Scientist: The target is a WG repeat-containing protein from Campylobacter, possibly just one domain of it. What is the site like?

Colleague: It is mostly strands and loops, rich in tyrosine and tryptophan with charged residues among them. Every structure and binding outcome here is computed, not measured.

Scientist: The target sequence is: LFDINGNILKKIAGKIYHLNDDLYGLCCTKAKCGLIDKQGNLVLEAKYDNIYDFSEGLARVELNGKWGFVDKQGNLVIEAKYDYAWDFSEGLAGIELNGKCGFIDKQGNLVIEAKYDYIWYFDDGLAKVKLNGKWGFIDKKGNLVIEAKYDYIHNFREGLARVKLNEKWGFIDKQGNLVIEAKYDDVHNFSEGLAIVKLNGKYGFIDKKGNCIIETEYDVVLNLVKGVEYDYMGFADIDENCCYSEILKFGTNLFLLKKGEELKLKKPKLI

The starting 67-residue minibinder is: MDKKLKEQLLNAKSSKEAEKIIKEYIKKLGRPLKKSERFLMHEWVQKSKMSENQKDKAYIFIYELGQ

Folding the sequences together gives this model.
């Protein structure tokens, strides 16, 4: 550590990493971690196996396979007693205790009972949870707002969440209504009111009501952005051994390609 | 916890890259991943620079490693 004039303030045996504006993690060669401030003063002695980034004023600490939380003053606010802990988000942190997941508040009170097989962060008042092998959503009070009945579920984007049911994808709203039936082989998140969908190996676009804006007739969807050769919307790679007979430009950067029976278009060079 | 792995996942540009990083880590590790290690990988993918759709593919990959 050095002052503004470049003088050595302290010699530190270990690795230093930045945690926030005022605090640095210090991990000794014996794999114990503490906290120091900008002046090199010890805020928390090196006694934890790991200290993680601060989120909402608290940082996770790991000691002997157990997880707890310290504040920015180095106080152990929540004892290291959980088998795992997530960062605080929207005032709650996920924890795992005895193979089940629940949520605590910043005082360490168990707000949502540890009964889920898996949990994720709260986002806009909802957290996805796995219960008895199925996914659903709970609110901050632990009420199942969306029943745990889906094989997989993603977070909400633009008011809709992707759900998997019987190997097909569809979309639910925040009330749990299946707005778009689970009939697609694959789907993207909605962006600007549209989502890419795949049906029978072909790509198209739908709106939030499930209306086809571009029929599922295309083999490839590309997002061609300057400085990046191409950016897939997550559904297809270009087949370097194919020619494409139809190119549909959609908006500024999106191109939909249809394979041709005649070799009229050559695929891009890969070099 | 492997800081190198964290940096690699935070900078991954696609789910395929993230999967490759994780597969190589598991190969060098020589043992099954711990449950906490899978949770941390999931979190690092969440904080990565990948698009949301690429992150979602990587989440499914990590989740299936525990099956």
């Amino acid at each position: 550590l050095f002052d503004i004039n470049g003088n050595i303030l302290k010699k530190i045996a270990g690795k230093i990493y930045h945690l926030n504006d005022d605090l640095y993690g210090l991990c000794c060669t014996k794999a114990k971690c503490g906290l120091i401030d900008k002046q090199g003063n010890l805020v928390l002695e090196a006694k934890y196996d790991n200290i993680y980034d601060f989120s909402e004023g608290l940082a996770r600490v790991e000691l002997n396979g157990k997880w707890g939380f310290v504040d920015k003053q180095g106080n152990l606010v929540i004892e290291a007693k959980y088998d795992y802990a997530w960062d605080f988000s929207e005032g709650l942190a996920g924890i795992e205790l005895n193979g089940k997941c629940g949520f605590i508040d910043k005082q360490g009170n168990l707000v949502i009972e540890a009964k889920y097989d898996y949990i994720w962060y709260f986002d806009d008042g909802l957290a996805k949870v796995k219960l008895n092998g199925k996914w659903g959503f709970i609110d901050k009070k632990g009420n199942l707002v969306i029943e745990a009945k889906y094989d997989y579920i993603h977070n909400f984007r633009e008011g809709l969440a992707r759900v998997k049911l019987n190997e097909k994808w569809g979309f639910i709203d925040k009330q749990g209504n299946l707005v778009i039936e689970a009939k697609y082989d694959d789907v993207h998140n909605f962006s600007e009111g549209l989502a890419i969908v795949k049906l029978n190996g072909k790509y198209g676009f739908i709106d939030k009501k499930g209306n086809c804006i571009i029929e599922t007739e295309y083999d490839v969807v590309l997002n061609l952005v300057k400085g990046v050769e191409y950016d897939y919307m997550g559904f297809a790679d270009i087949d370097e051994n194919c020619c494409y007979s139809e190119i549909l430009k959609f908006g500024t950067n999106l191109f939909l390609l249809k394979k041709g029976e005649e070799l009229k278009l050559k695929k891009p060079k890969l070099i | 916890m492997d800081k190198k792995l964290k940096e690699q996942l935070l900078n991954a540009k696609s789910s395929k890259e993230a999967e490759k990083i994780i597969k190589e880590y598991i190969k060098k590790l020589g043992r099954p991943l711990k449950k906490s290690e899978r949770f941390l990988m999931h979190e690092w993918v969440q904080k990565s620079k990948m698009s949301e759709n690429q992150k979602d593919k990587a989440y499914i990959f990590i989740y299936e490693l525990g099956q």

What does K3H+H42V+E43L+Q67A do? In helix 3, binder H42 hydrogen-bonds to target Y118, while E43 pairs with target R60 and hydrogen-bonds to Y84 and Y121. Binder K3 and Q67 only graze the target.

Colleague: It ranks far worse, with no reliable pose. Losing those polar contacts may be responsible, but the substitutions cannot be separated.

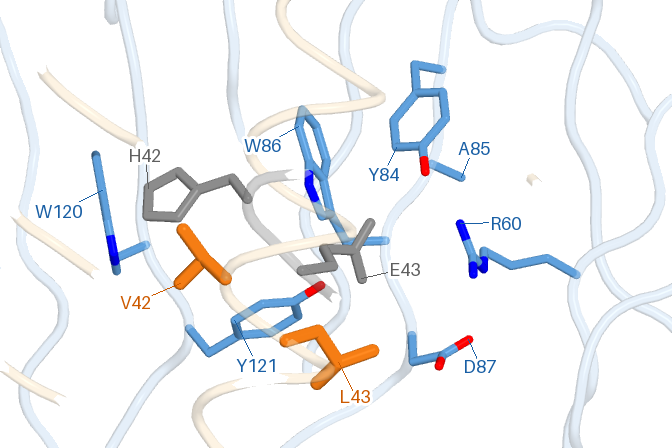
E43L and H42V near target R60, W120 and Y121, with old side chains gray, new ones orange and target residues blue. Only one of the repeated predictions is pictured each time, with dashes for its possible hydrogen bonds; the description keeps to bonds found in a majority of the models.

Scientist: And E43D alone? The glutamate also lies against target W86 and W120.

Colleague: It is predicted to be neutral and is not kept. Aspartate gives up some aromatic packing but retains the salt bridge to target R60 and the hydrogen bond to Y121, which may be enough.

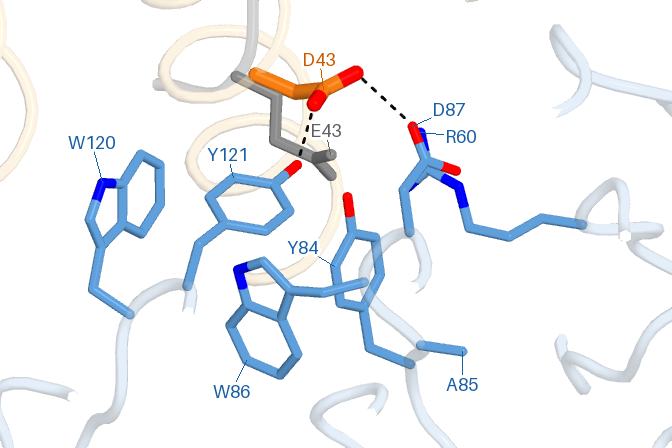
E43D beside target R60, Y84 and Y121.

Scientist: What about F39N+L40R+E43N+E52Q? Binder F39 rests on target Y84, W86, E96 and Y118, and L40 on W67 and Y84. Binder E43 and E52 pair with target R60 and R157.

Colleague: Predicted binding is far weaker, and the binder has no dependable placement. Removing hydrophobic packing and acidic charges together is a plausible cause.

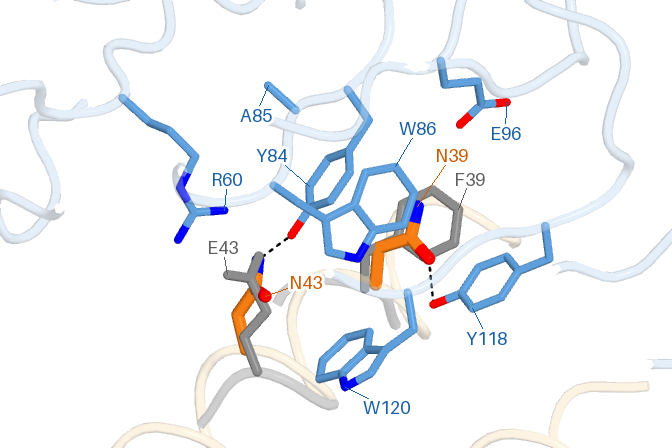
E43N and F39N among target R60, Y84, W86 and Y118.

Scientist: Take E52D, which shortens the helix 4 acid paired with target R157.

Colleague: It ranks about the same. The salt bridge survives, so either length seems to serve.

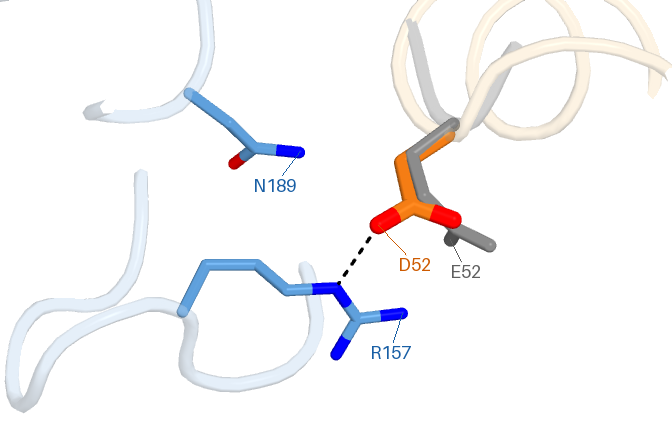
E52D near target R157 and N189.

Scientist: And Q54M? That helix 4 glutamine has no lasting contact with the target.

Colleague: Predicted binding is essentially unchanged. Methionine only brushes target D231, probably too little to matter.

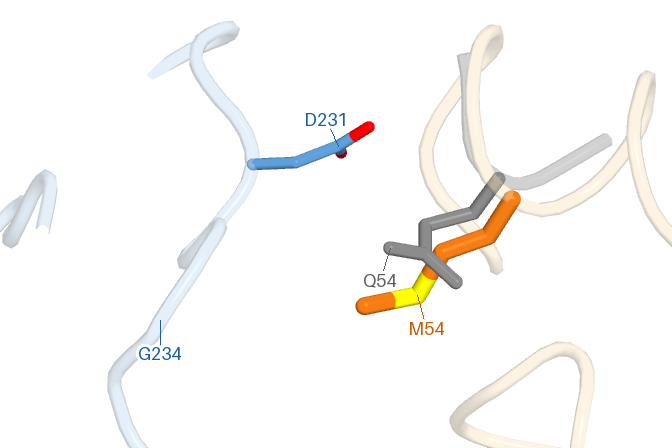
Q54M near target D231 and G234.

Scientist: How does K6E+K16L+E43K+Q54A fare? Of these binder residues, only E43 steadily touches the target, around R60.

Colleague: It is predicted to bind far worse, without a trustworthy pose. I suspect the lysine, which would face a positive arginine, although the other substitutions could contribute.

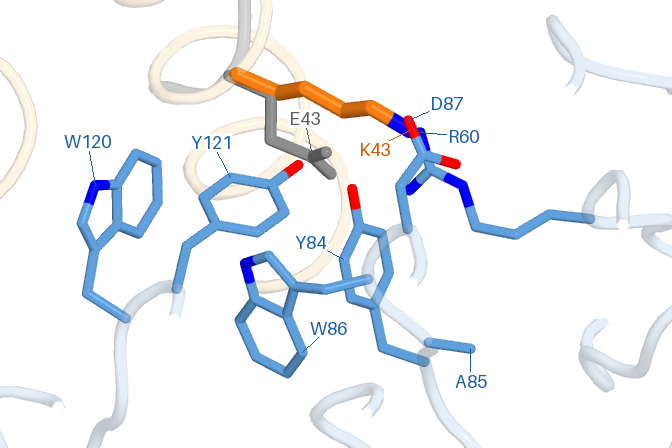
E43K near target R60 and D87, with the variant laid onto the earlier design's pose.

Scientist: What about F39K, replacing the ring that sits among target Y84, W86 and Y118?

Colleague: It is predicted to be neutral. Lysine lies along the same rings and forms a salt bridge with target E96. The pose shifts and binder I60 loses packing, so gains and losses may cancel.

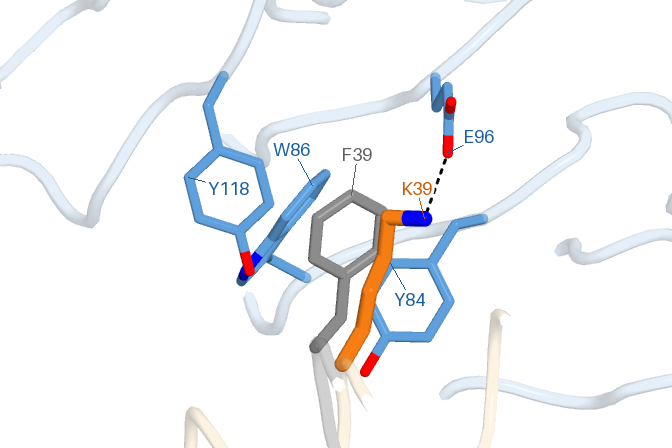
F39K among target Y84, W86, E96 and Y118.

Scientist: And D56L? This helix 4 aspartate pairs with target R162 and hydrogen-bonds to H154 and N189.

Colleague: It ranks about level. Leucine packs against target Y152, H154 and W169, apparently compensating for the lost polar bonds.

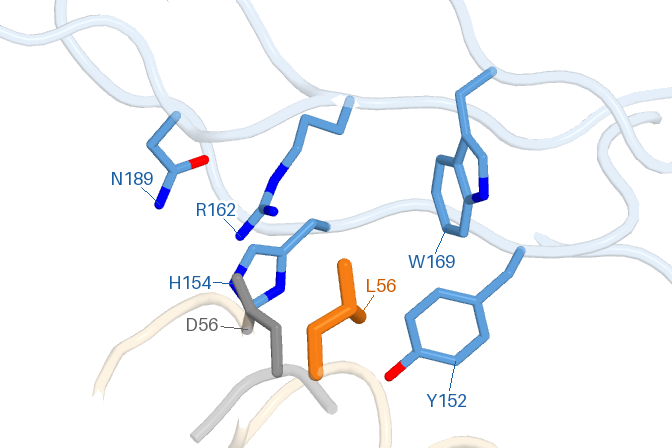
D56L among target Y152, H154, R162 and W169.

Scientist: Consider K35Q+L40I+E43G+K47R, all in helix 3. Binder K35, E43 and K47 pair with target E96, R60 and D87, respectively, and L40 covers W67 and Y84.

Colleague: It ranks far worse and yields no convincing pose. Glycine removes the acid and can destabilize a helix, though its share is uncertain. The starting sequence is still the best design so far.

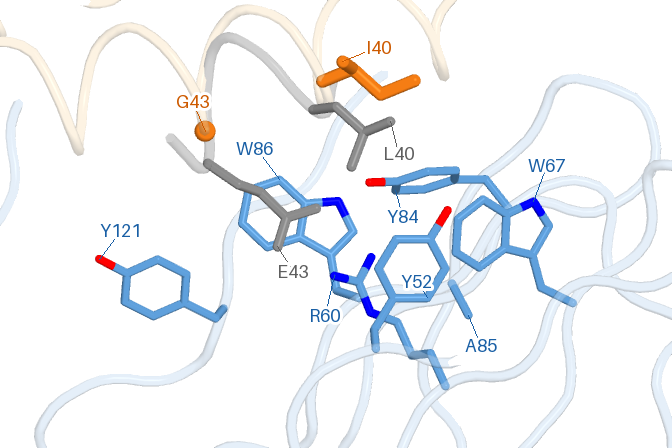
E43G and L40I near target R60, W67 and Y84.

Scientist: What of H42Q+E43D? The histidine touches target Y118 and W120, and the glutamate pairs with R60.

Colleague: It is predicted to bind better and becomes the best design so far. Glutamine keeps the packing and the hydrogen bond to target Y118, aspartate keeps the salt bridge, and binder Y59 now meets target W120. Since E43D alone is neutral, the gain probably comes from H42Q or the pairing.

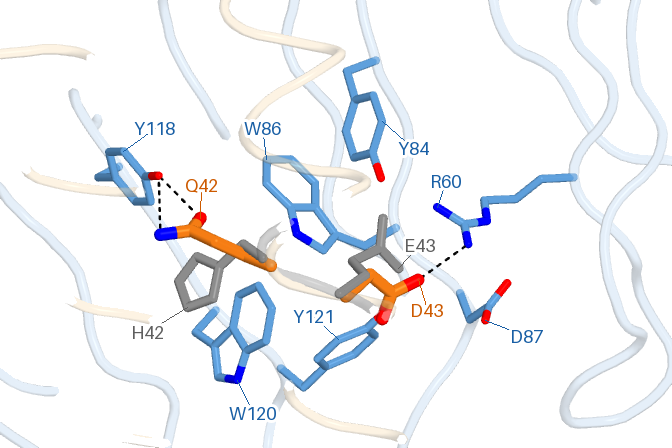
E43D and H42Q beside target R60, Y118, W120 and Y121.

Scientist: On that background, what does S36F+L40D+D56G+Y63H do? Binder S36 and L40 touch target Y84, D56 pairs with R162, and Y63 lies against Y118, W135 and Y152.

Colleague: It is predicted to be strongly deleterious, with no credible pose. An acid against aromatic rings, added bulk at binder position 36 or a glycine in helix 4 could each be costly.

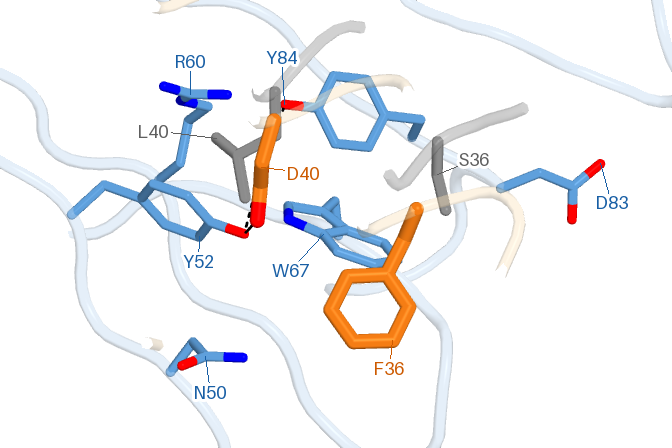
L40D and S36F near target Y52, W67 and Y84.

Scientist: And E52D+Y63N? Binder E52 pairs with target R157, and Y63 hydrogen-bonds to target K130 besides its aromatic packing.

Colleague: Predicted binding is weaker. The salt bridge persists, but asparagine scarcely reaches target K130 and loses the aromatic contacts. With E52D neutral earlier, losing the tyrosine is the likelier cause.

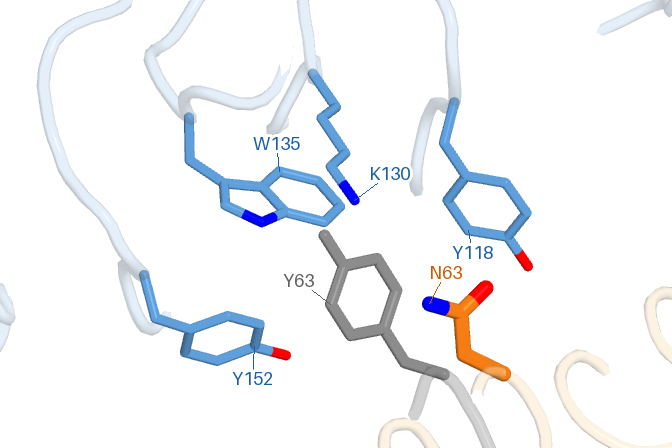
Y63N among target Y118, K130, W135 and Y152.

Scientist: What about I60Y? That helix 4 isoleucine sits against target Y152 and H154.

Colleague: It is predicted to be beneficial and is carried forward. Tyrosine still packs on target Y152 and adds a hydrogen bond to K164, while binder N53 gains one to target N189. A ring with a polar tip seems to suit this mixed surface.

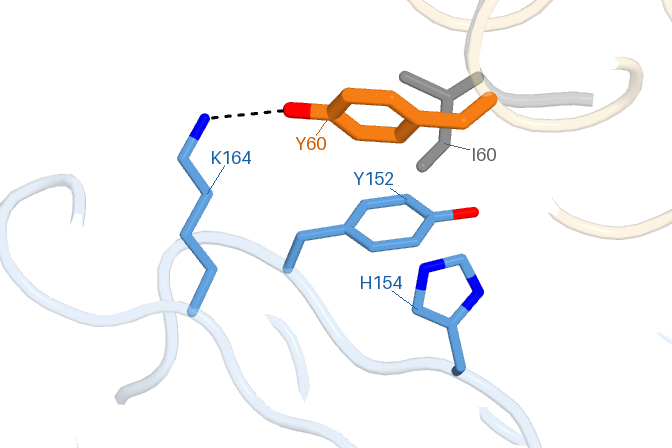
I60Y beside target Y152, H154 and K164.

Scientist: How about M1F+K35L+Q46H+E52D? Binder M1 grazes target N50, K35 pairs with E96, Q46 rests on W120, and E52 now only skims R157 and N189.

Colleague: It ranks better, giving a new best design so far. Histidine spans target W120 and Y121, aspartate restores the R157 salt bridge, and leucine packs against E96 without the charge pairing. The new phenylalanine makes only light contact, while binder F39 gains packing on target E96 and C101. Broader packing may help, but no single substitution can be credited.

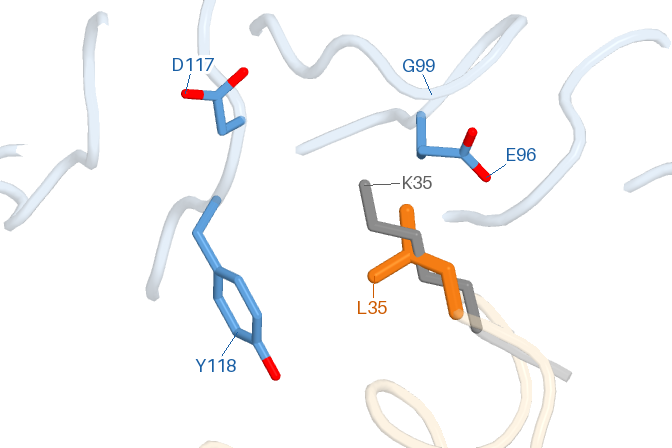
K35L near target E96, G99, D117 and Y118.

Scientist: And K3L+R38I+D56I+K57L? Binder D56 now pairs with target R157 and R162 and hydrogen-bonds to N189. Binder K3, R38 and K57 lightly touch target N50, Y118 and D231, respectively.

Colleague: It is predicted to bind far worse. Binder I56 packs on target H154 and L57 on Y232, while L3 and I38 make no lasting contact. The lost salt bridges may matter, but D56L was tolerated earlier, so they are an incomplete explanation.

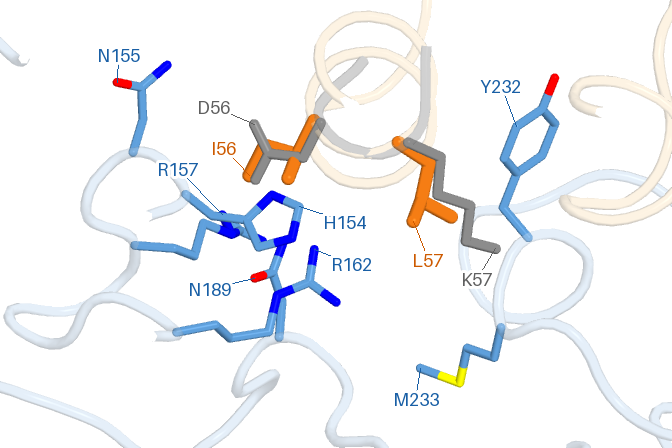
D56I and K57L near target H154, R157, R162 and Y232.

Scientist: Which design is best overall?

Colleague: The one carrying M1F+K35L+H42Q+E43D+Q46H+E52D+I60Y. It ranks far better than the start and has a confidently predicted interface.

Its sequence is: FDKKLKEQLLNAKSSKEAEKIIKEYIKKLGRPLKLSERFLMQDWVHKSKMSDNQKDKAYYFIYELGQ

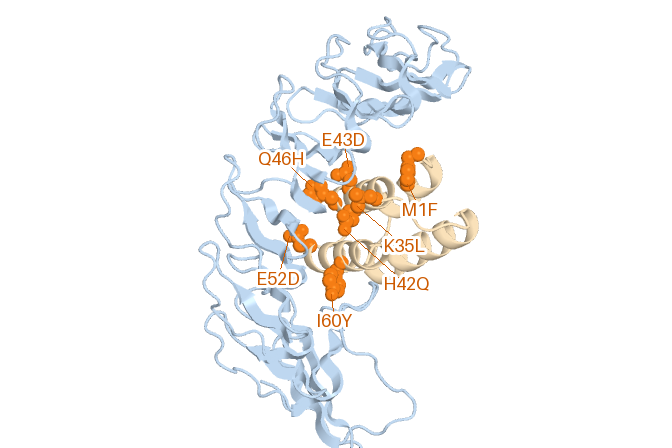
The final complex, with the target pale blue, the binder pale orange and side chains that differ from the start as orange spheres.

Scientist: So what does this target want from a binder?

Colleague: The predictions favor two helices that cover its aromatic residues and meet its arginines with acids. In helix 3, binder F39 and L40 cover the patch around target Y84, though lysine also serves at 39. Binder Q42 and H46 lie against target W120, and position 43 suits an acid facing target R60.

In helix 4, the predictions favor tyrosines at 60 and 63, packing on target rings and hydrogen-bonding to K164 and K130. Acids at binder positions 52 and 56 meet target R157 and R162, although leucine is tolerated at 56 in the starting design.

Avoid shrinking binder Y63, putting an acid or arginine at 40, or removing the acid at 43. Every variant with such a change ranks worse, though each also carries other substitutions.